The target is a carboxypeptidase regulatory-like domain-containing protein from Planctomycetia.

Target sequence: MTSCKYNPGLLSLLAILAVSALGCAEEDYGDLGKVTGVVTMDGQPYPGAMITFTPSEGRPSKGITDQSGNYELIYIRDTKGAEPGQHRVMITTVPPDQPDNYSGPKFKDPIPSKYNLRSELTENVVLGPNEFNFDLKK

Starting nanobody (VHH) binder, numbered sequentially along the chain: QLQLVESGGGLVQAGGSMRLSCAASGTIDDYIMGWHRQAPGKQRELVAKIWYRTTLYDDSVKGRFTISRDNTKNTVYLQMNSLKVEDTAVYYCAALDVDNLDLFYWGQGTQVTVSS

Predicted complex (target, then binder):
């Protein structure tokens, strides 16, 4: 669960350096900000939401909430984070499956349009860690 | 067009284990991958989804099934443990384009039969 970081200095000293410098503790975000957070709906964790941060210029970053409503933005492939600057934030529900010949009612996203396709949510991403939590109200 | 081919299904006794594989014809980096199942006379239902490191499971399989992926092989897996007769179904691999959430791709399915 917790990353085993390492540690400036390696570390192998003993009380201070008992933990070898391992590959799992350091995350290099380069020119990107780390973005995490929680999405809730009326105070309850909302799993299966897609969060899209779209800058005015450049590449969007996306994340999906887990069973506890937590998300982390992915920029591209294995690269985490988002470009610094202002972003428009859109929160949508990942749609359920539909059978091949489905012709019944279309999925209606429970997330209101003011957070969804017509979102006016904005956040400013800075270098280093960013935590943005969204409590959506129906 | 992304093509998906499931394998690994078959007959297994209750309490047993089985691993399904889904090979994709191209990169799965930008797809939410998932497993669904359809039992006789029932609607197709979600079993599990995976996006990068995030997984989601239907409550009926949580703790028993594990979805995973290997992007270097463009393959998604479903490890099924502690199988029950009610897990009997055709299991389908699915891919949802993260840039166009209306665009789904489905495999043809693999039968899993759990005998008592």
């Amino acid at each position: 669960m917790t990353s085993c970081k390492y540690n400036p200095g390696l570390l192998s000293l003993l009380a201070i350096l008992a933990v070898s410098a391992l590959g799992c503790a350091e995350e290099d975000y380069g020119d990107l900000g780390k973005v995490t957070g929680v999405v809730t709906m009326d105070g309850q964790p909302y799993p299966g939401a897609m969060i899209t941060f779209t800058p005015s210029e450049g590449r969007p970053s996306k994340g999906i909430t887990d069973q506890s409503g937590n998300y982390e933005l992915i920029y591209i492939r294995d690269t985490k984070g988002a470009e610094p600057g202002q972003h428009r934030v859109m929160i949508t529900t990942v749609p359920p499956d539909q059978p091949d010949n489905y012709s019944g009612p279309k999925f209606k996203d429970p997330i209101p349009s003011k957070y969804n396709l017509r979102s006016e949510l904005t956040e400013n991403v800075v270098l280093g860690p960013n935590e943005f939590n969204f409590d959506l109200k129906k | 067009q992304l093509q998906l081919v499931e394998s690994g299904g078959g007959l297994v006794q209750a309490g047993g284990s089985m691993r399904l594989s889904c090979a994709a014809s191209g990169t799965i980096d930008d797809y939410i991958m998932g497993w669904h199942r359809q039992a006789p006379g029932k609607q197709r239902e979600l079993v599990a989804k995976i996006w990068y490191r995030t997984t989601l499971y239907d409550d009926s399989v949580k703790g028993r099934f594990t979805i995973s992926r290997d992007n270097t092989k463009n393959t998604v897996y479903l490890q099924m443990n502690s199988l029950k007769v009610e897990d009997t179904a055709v299991y389908y691999c699915a891919a949802l384009d993260v840039d166009n959430l209306d665009l789904f791709y489905w495999g043809q399915g693999t039968q899993v039969t759990v005998s008592s």

All structures and effects on binding described here are computed, not measured.

The first variant makes the change Phe104Tyr in the binder's CDR3, where the phenylalanine rests against target Pro96 and Asp97. Predicted binding is about the same, and the starting design is kept. The tyrosine holds both contacts and adds hydrogen bonds to the backbone of target Pro95 and Pro96. These may only repay the cost of taking its hydroxyl group out of water.

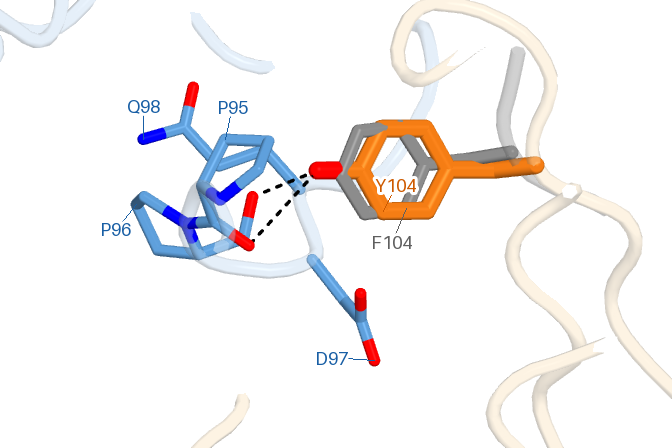
Phe104Tyr beside target Pro95, Pro96 and Asp97, with the old side chain in gray, the new one in orange and the target's residues in blue. These views use one predicted model apiece and draw its polar contacts as dashes; the description keeps to bonds found in a majority of the models.

Leu56His replaces a CDR2 leucine that lies against target Asp66 and Gln67. Predicted binding is far weaker. The histidine hydrogen-bonds to Gln67 but gives up the leucine's packing. Elsewhere, binder Lys49, Val98 and Leu101 lose contacts with target Pro95, Lys62 and Met50, respectively, which suggests that the leucine helps seat the whole binder.

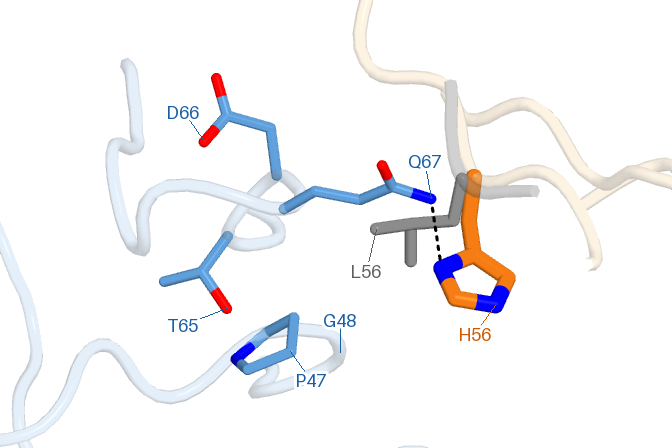
Leu56His near target Thr65, Asp66 and Gln67.

Also in CDR2, Trp51Phe alters a tryptophan that touches target Ile64. The change is computed to be favorable, and this variant becomes the best design so far. The phenylalanine lies across target Gly63, Ile64 and Ile74, and binder Val98 gains packing against target Lys62. Glycine has no side chain, so the target strand probably offers a shallow, nonpolar seat that a single ring fits better than the bulkier indole.

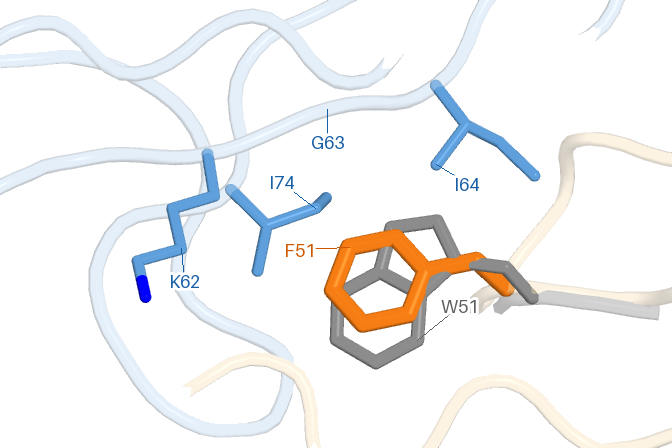
Trp51Phe with target Lys62, Gly63, Ile64 and Ile74.

Phe51Val exchanges that ring, which covers target Gly63, Ile64 and Ile74, for a small branched side chain. This is predicted to destabilize the complex greatly. No reliable binding arrangement emerges, so there are no new contacts to examine. Valine may be too short and the wrong shape to span the patch.

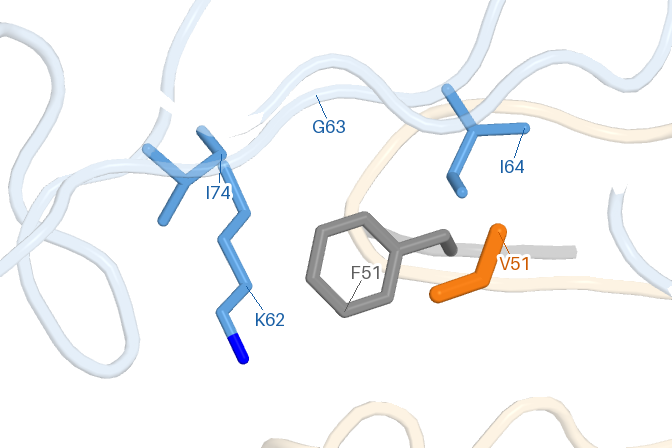
Phe51Val shown with target Gly63, Ile64 and Ile74.

Phe51Ile puts a somewhat larger aliphatic residue in place of the same ring on the same patch. It is expected to hurt badly, and Phe51 stays. Again the binder cannot be placed on the target with confidence. Hydrophobicity alone seems insufficient here, perhaps because a side chain that branches next to the backbone cannot lie against the strand as a flat ring does.

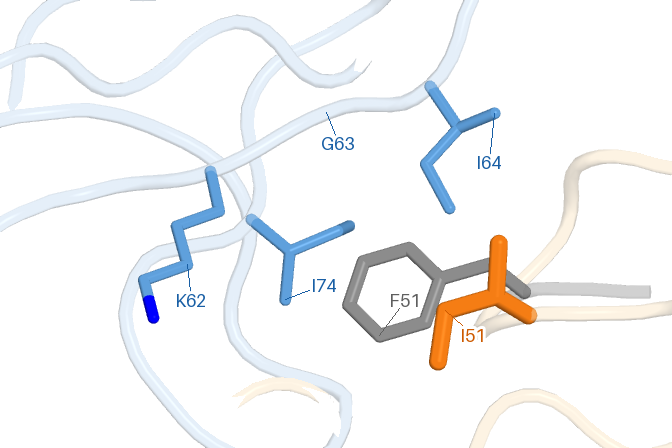
Phe51Ile shown with target Gly63, Ile64 and Ile74.

Leu56Ile + Asp99Leu changes both the CDR2 leucine on target Asp66 and Gln67 and a CDR3 aspartate that forms a salt bridge with target Lys62. The pair is computed to be strongly unfavorable. Ile56 retains only the contact with Gln67, and Leu99 merely grazes Lys62. Binder Phe51 also parts from target Ile74, binder Leu101 leaves target Met50, and the backbone hydrogen bond from binder Val98 to Lys62 disappears. Both loops appear less well seated, though this variant cannot show how much each change contributes.

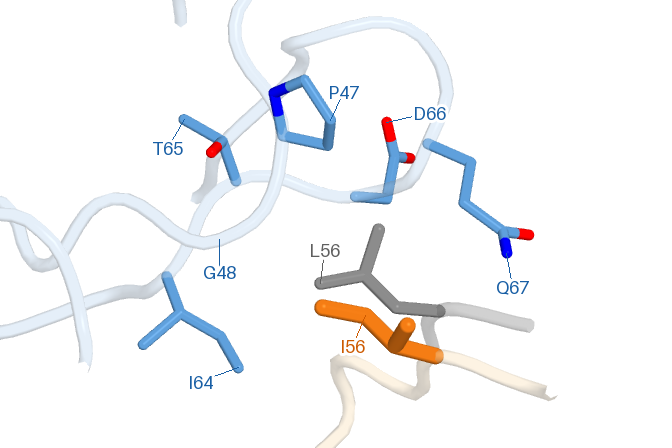
Leu56Ile near target Ile64, Asp66 and Gln67.

Asp99Ile changes only the aspartate paired with target Lys62. Predicted binding is weaker than for the best design so far. The isoleucine finds no lasting contact with the target, and the same interactions of binder Phe51, Val98 and Leu101 are lost as in the previous variant. Beyond removing a charge, a hydrophobic residue at this spot may disturb the shape of CDR3 and so displace its neighbors.

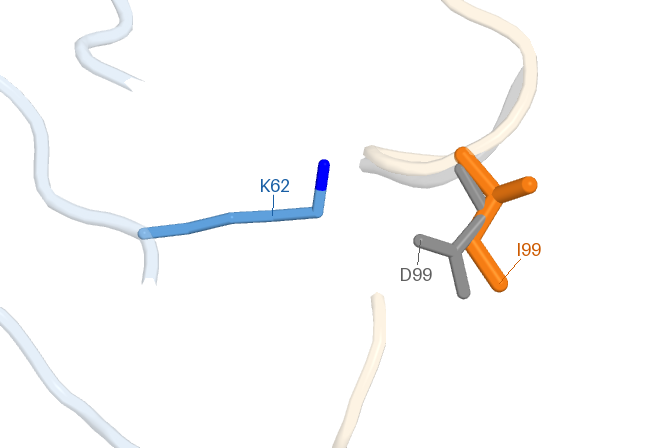
Asp99Ile and target Lys62.

Phe51Trp + Leu96Asp returns tryptophan to the patch formed by target Gly63, Ile64 and Ile74, and replaces a CDR3 leucine that leans on target Pro95. Together they are predicted to destabilize the complex severely. The tryptophan reaches that whole patch and target Lys62, but binder Asp96 sits close to the equally negative target Asp97. Binder Arg44, Val98 and Phe104 lose their packing against target Pro99, Lys62 and Asp97, respectively. Tryptophan has already fared worse than phenylalanine, and charge repulsion probably adds to the penalty.

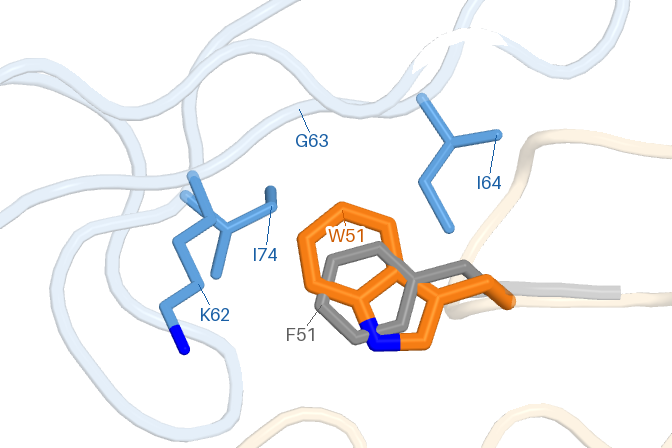
Phe51Trp with target Lys62, Gly63, Ile64 and Ile74.

In Tyr52Gln + Ala94Arg, the outgoing CDR2 tyrosine lies against target Ile74 and Arg77 and hydrogen-bonds to the Arg77 backbone, while the CDR3 alanine just brushes target Asp97. The combination is expected to hurt, so Trp51Phe remains the only change carried forward. Gln52 keeps the Ile74 contact and the hydrogen bond but no longer packs against Arg77. Arg94 forms a salt bridge with Asp97, yet binder Leu96 comes away from target Pro95 and binder Phe104 from Asp97. Loss of the ring, crowding by the arginine, or both may outweigh the new charge pair.

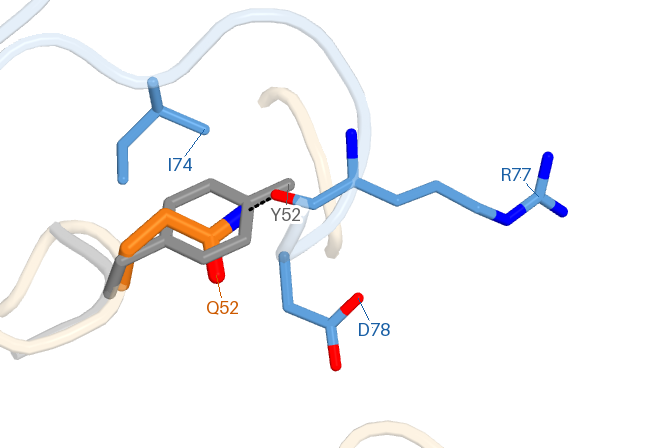
Tyr52Gln beside target Ile74, Arg77 and Asp78.

Arg53Asp + Phe104Leu involves a CDR2 arginine that pairs with target Glu72 but sits near the positive target Lys80, and the CDR3 phenylalanine that now covers target Pro95, Pro96 and Asp97. Predicted binding is stronger, and both changes join the best design so far. Asp53 forms a salt bridge with Lys80, while Leu104 touches only Asp97. Turning repulsion into attraction is a plausible source of the gain, but neither change is tested alone, so the credit belongs to the pair.

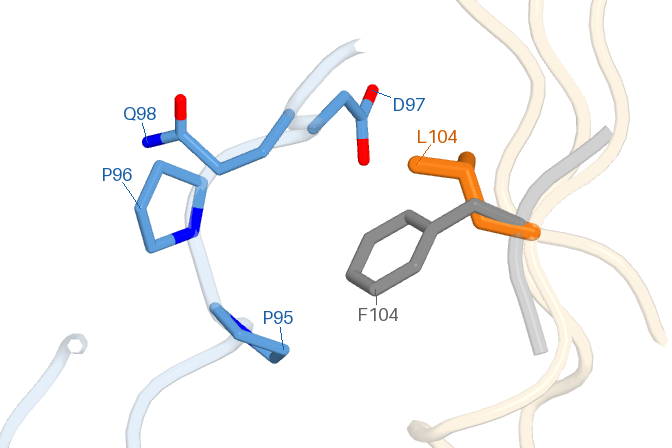
Phe104Leu beside target Pro95, Pro96, Asp97 and Gln98.

Val98Thr places a hydroxyl group in CDR3, where the valine contacts target Met50 and Lys62 and makes a backbone hydrogen bond to Lys62. The change is computed to be roughly neutral and is not kept. Threonine preserves those interactions and adds another hydrogen bond to Lys62, and binder Asp30 gains a salt bridge with target Arg59. Its similar shape probably explains why it is tolerated, while the added polar contacts bring no evident benefit.

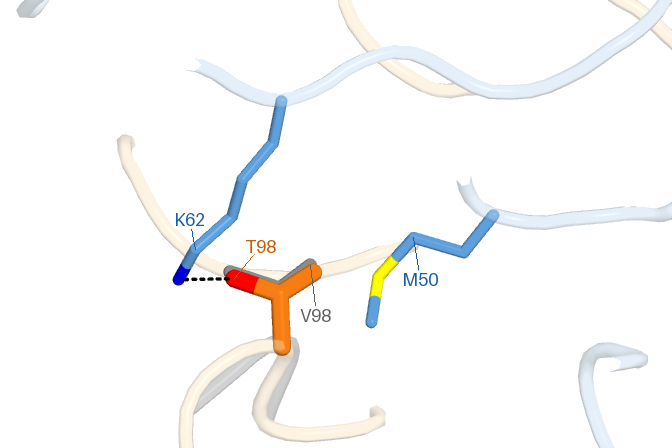
Val98Thr with target Met50 and Lys62.

Leu96Arg replaces the CDR3 leucine resting on target Pro95. It is predicted to stabilize the complex and is carried into the best design so far. The arginine still lies against Pro95, and it also hydrogen-bonds to the backbone of target Pro95 and Pro96 and forms a salt bridge with target Asp97. Its long aliphatic stem likely does the leucine's job while its positive tip meets the loop's carbonyl groups and negative charge. This reading also fits the poor result of the variant with aspartate here.

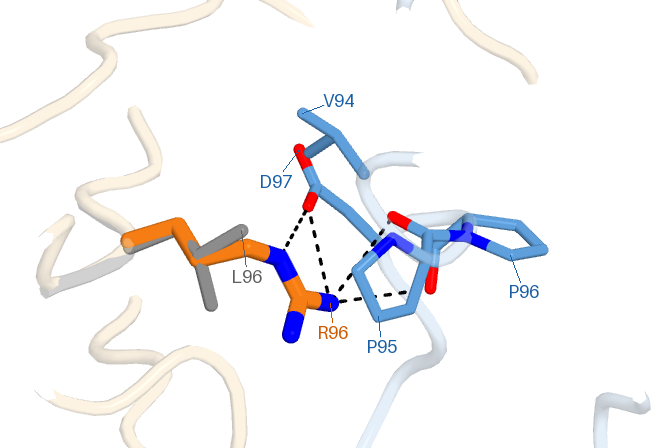
Binder Leu96Arg alongside target Val94, Pro95, Pro96 and Asp97.

Leu56Arg + Leu101Met alters the CDR2 leucine on target Asp66 and Gln67 and a CDR3 leucine on target Met50 and Pro95. The result is computed to be unfavorable. Arg56 touches only Gln67, whereas Met101 keeps its contacts and adds target Val94. Binder Lys49 gains a salt bridge with target Asp97, but binder Phe51 loses target Gly63 and Ile74, and binder Thr54 loses target Ile64. The loosening of CDR2 echoes the other variants that replace Leu56, although a cost from the methionine cannot be excluded.

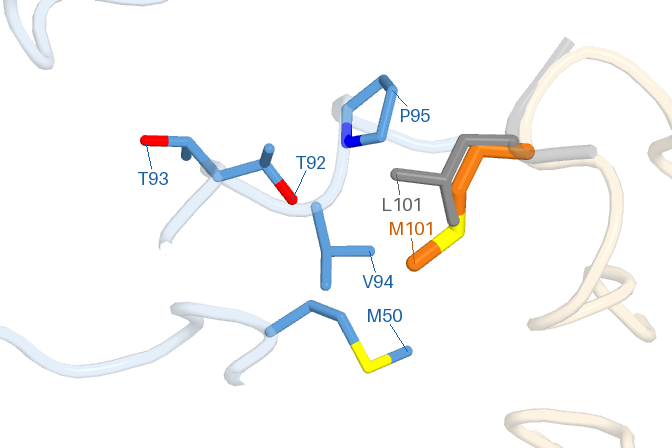
Leu101Met among target Met50, Val94 and Pro95.

Asp99Arg reverses the charge of the CDR3 residue that bridges to target Lys62. Predicted binding is essentially unchanged, and the aspartate stays. The arginine makes no persistent contact with the target, so the salt bridge seems dispensable in this design. The earlier cost of Asp99Ile may therefore reflect the neighboring contacts it disrupts, which survive with a flexible, water-friendly arginine. The two changes are made in different backgrounds, however, which limits the comparison.

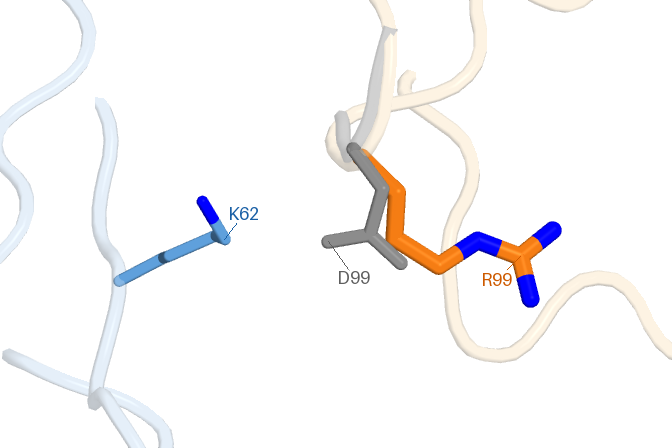
Asp99Arg and target Lys62.

Phe51Gln puts a polar amide in place of the ring on target Gly63, Ile64 and Ile74. This is expected to hurt, and the phenylalanine is retained. The glutamine touches Ile64 and hydrogen-bonds to its backbone but leaves the rest of the patch. Binder Tyr52 loses its hydrogen bond to target Arg77, and binder Val98 and Leu101 lose packing against target Lys62 and Met50, respectively. A hydrogen bond apparently cannot make up for the ring's broad nonpolar contact.

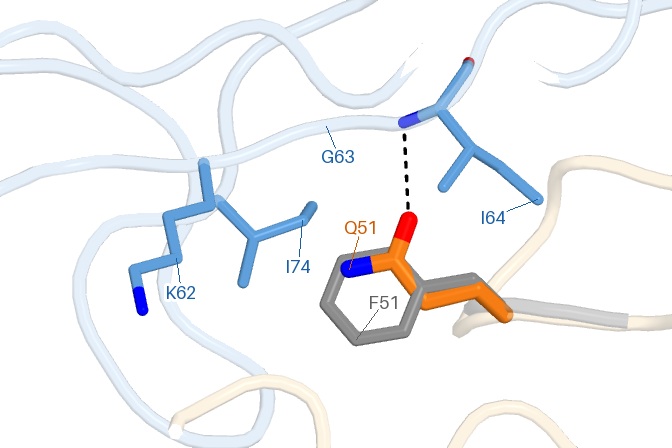
Phe51Gln with target Gly63, Ile64 and Ile74.

The best design overall is Trp51Phe + Arg53Asp + Leu96Arg + Phe104Leu. Its predicted binding is far stronger than that of the starting design, and its interface is modelled with confidence.

Final sequence: QLQLVESGGGLVQAGGSMRLSCAASGTIDDYIMGWHRQAPGKQRELVAKIFYDTTLYDDSVKGRFTISRDNTKNTVYLQMNSLKVEDTAVYYCAARDVDNLDLLYWGQGTQVTVSS

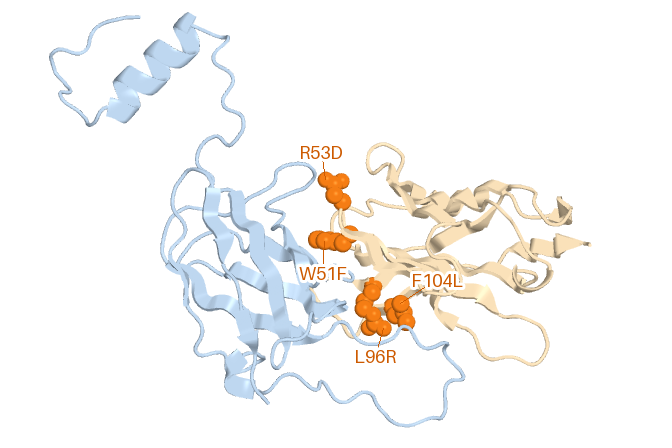
The whole final complex, with the target in pale blue, the binder in pale orange and the side chains that differ from the start as orange spheres.

Against this target, the predictions favor a binder whose CDR2 fits closely around the strand containing target Gly63 and Ile64. Binder position 51 does best with phenylalanine, ahead of tryptophan, glutamine, valine and isoleucine. Position 56 favors leucine against target Asp66 and Gln67, since every variant that replaces it loses the Asp66 contact and has weaker predicted binding. Between them, the best design has Tyr52 against target Ile74 and Arg77, and an acidic residue at 53 facing target Lys80, although the latter is tested only together with Leu104.

In CDR3, the predictions favor arginine at binder position 96, where it can both lie on target Pro95 and pair with target Asp97, a residue also contacted by binder His36, Leu104 and Trp106. Valine or threonine at 98 suits target Met50 and Lys62, with binder Leu101 spanning target Met50 and Pro95, and position 99 tolerates either charge. The computed results argue against branched aliphatic or polar replacements at 51, hydrophobic residues at 99 and probably a negative charge at 96. They also discourage adding a hydrogen bond or salt bridge at the expense of existing packing.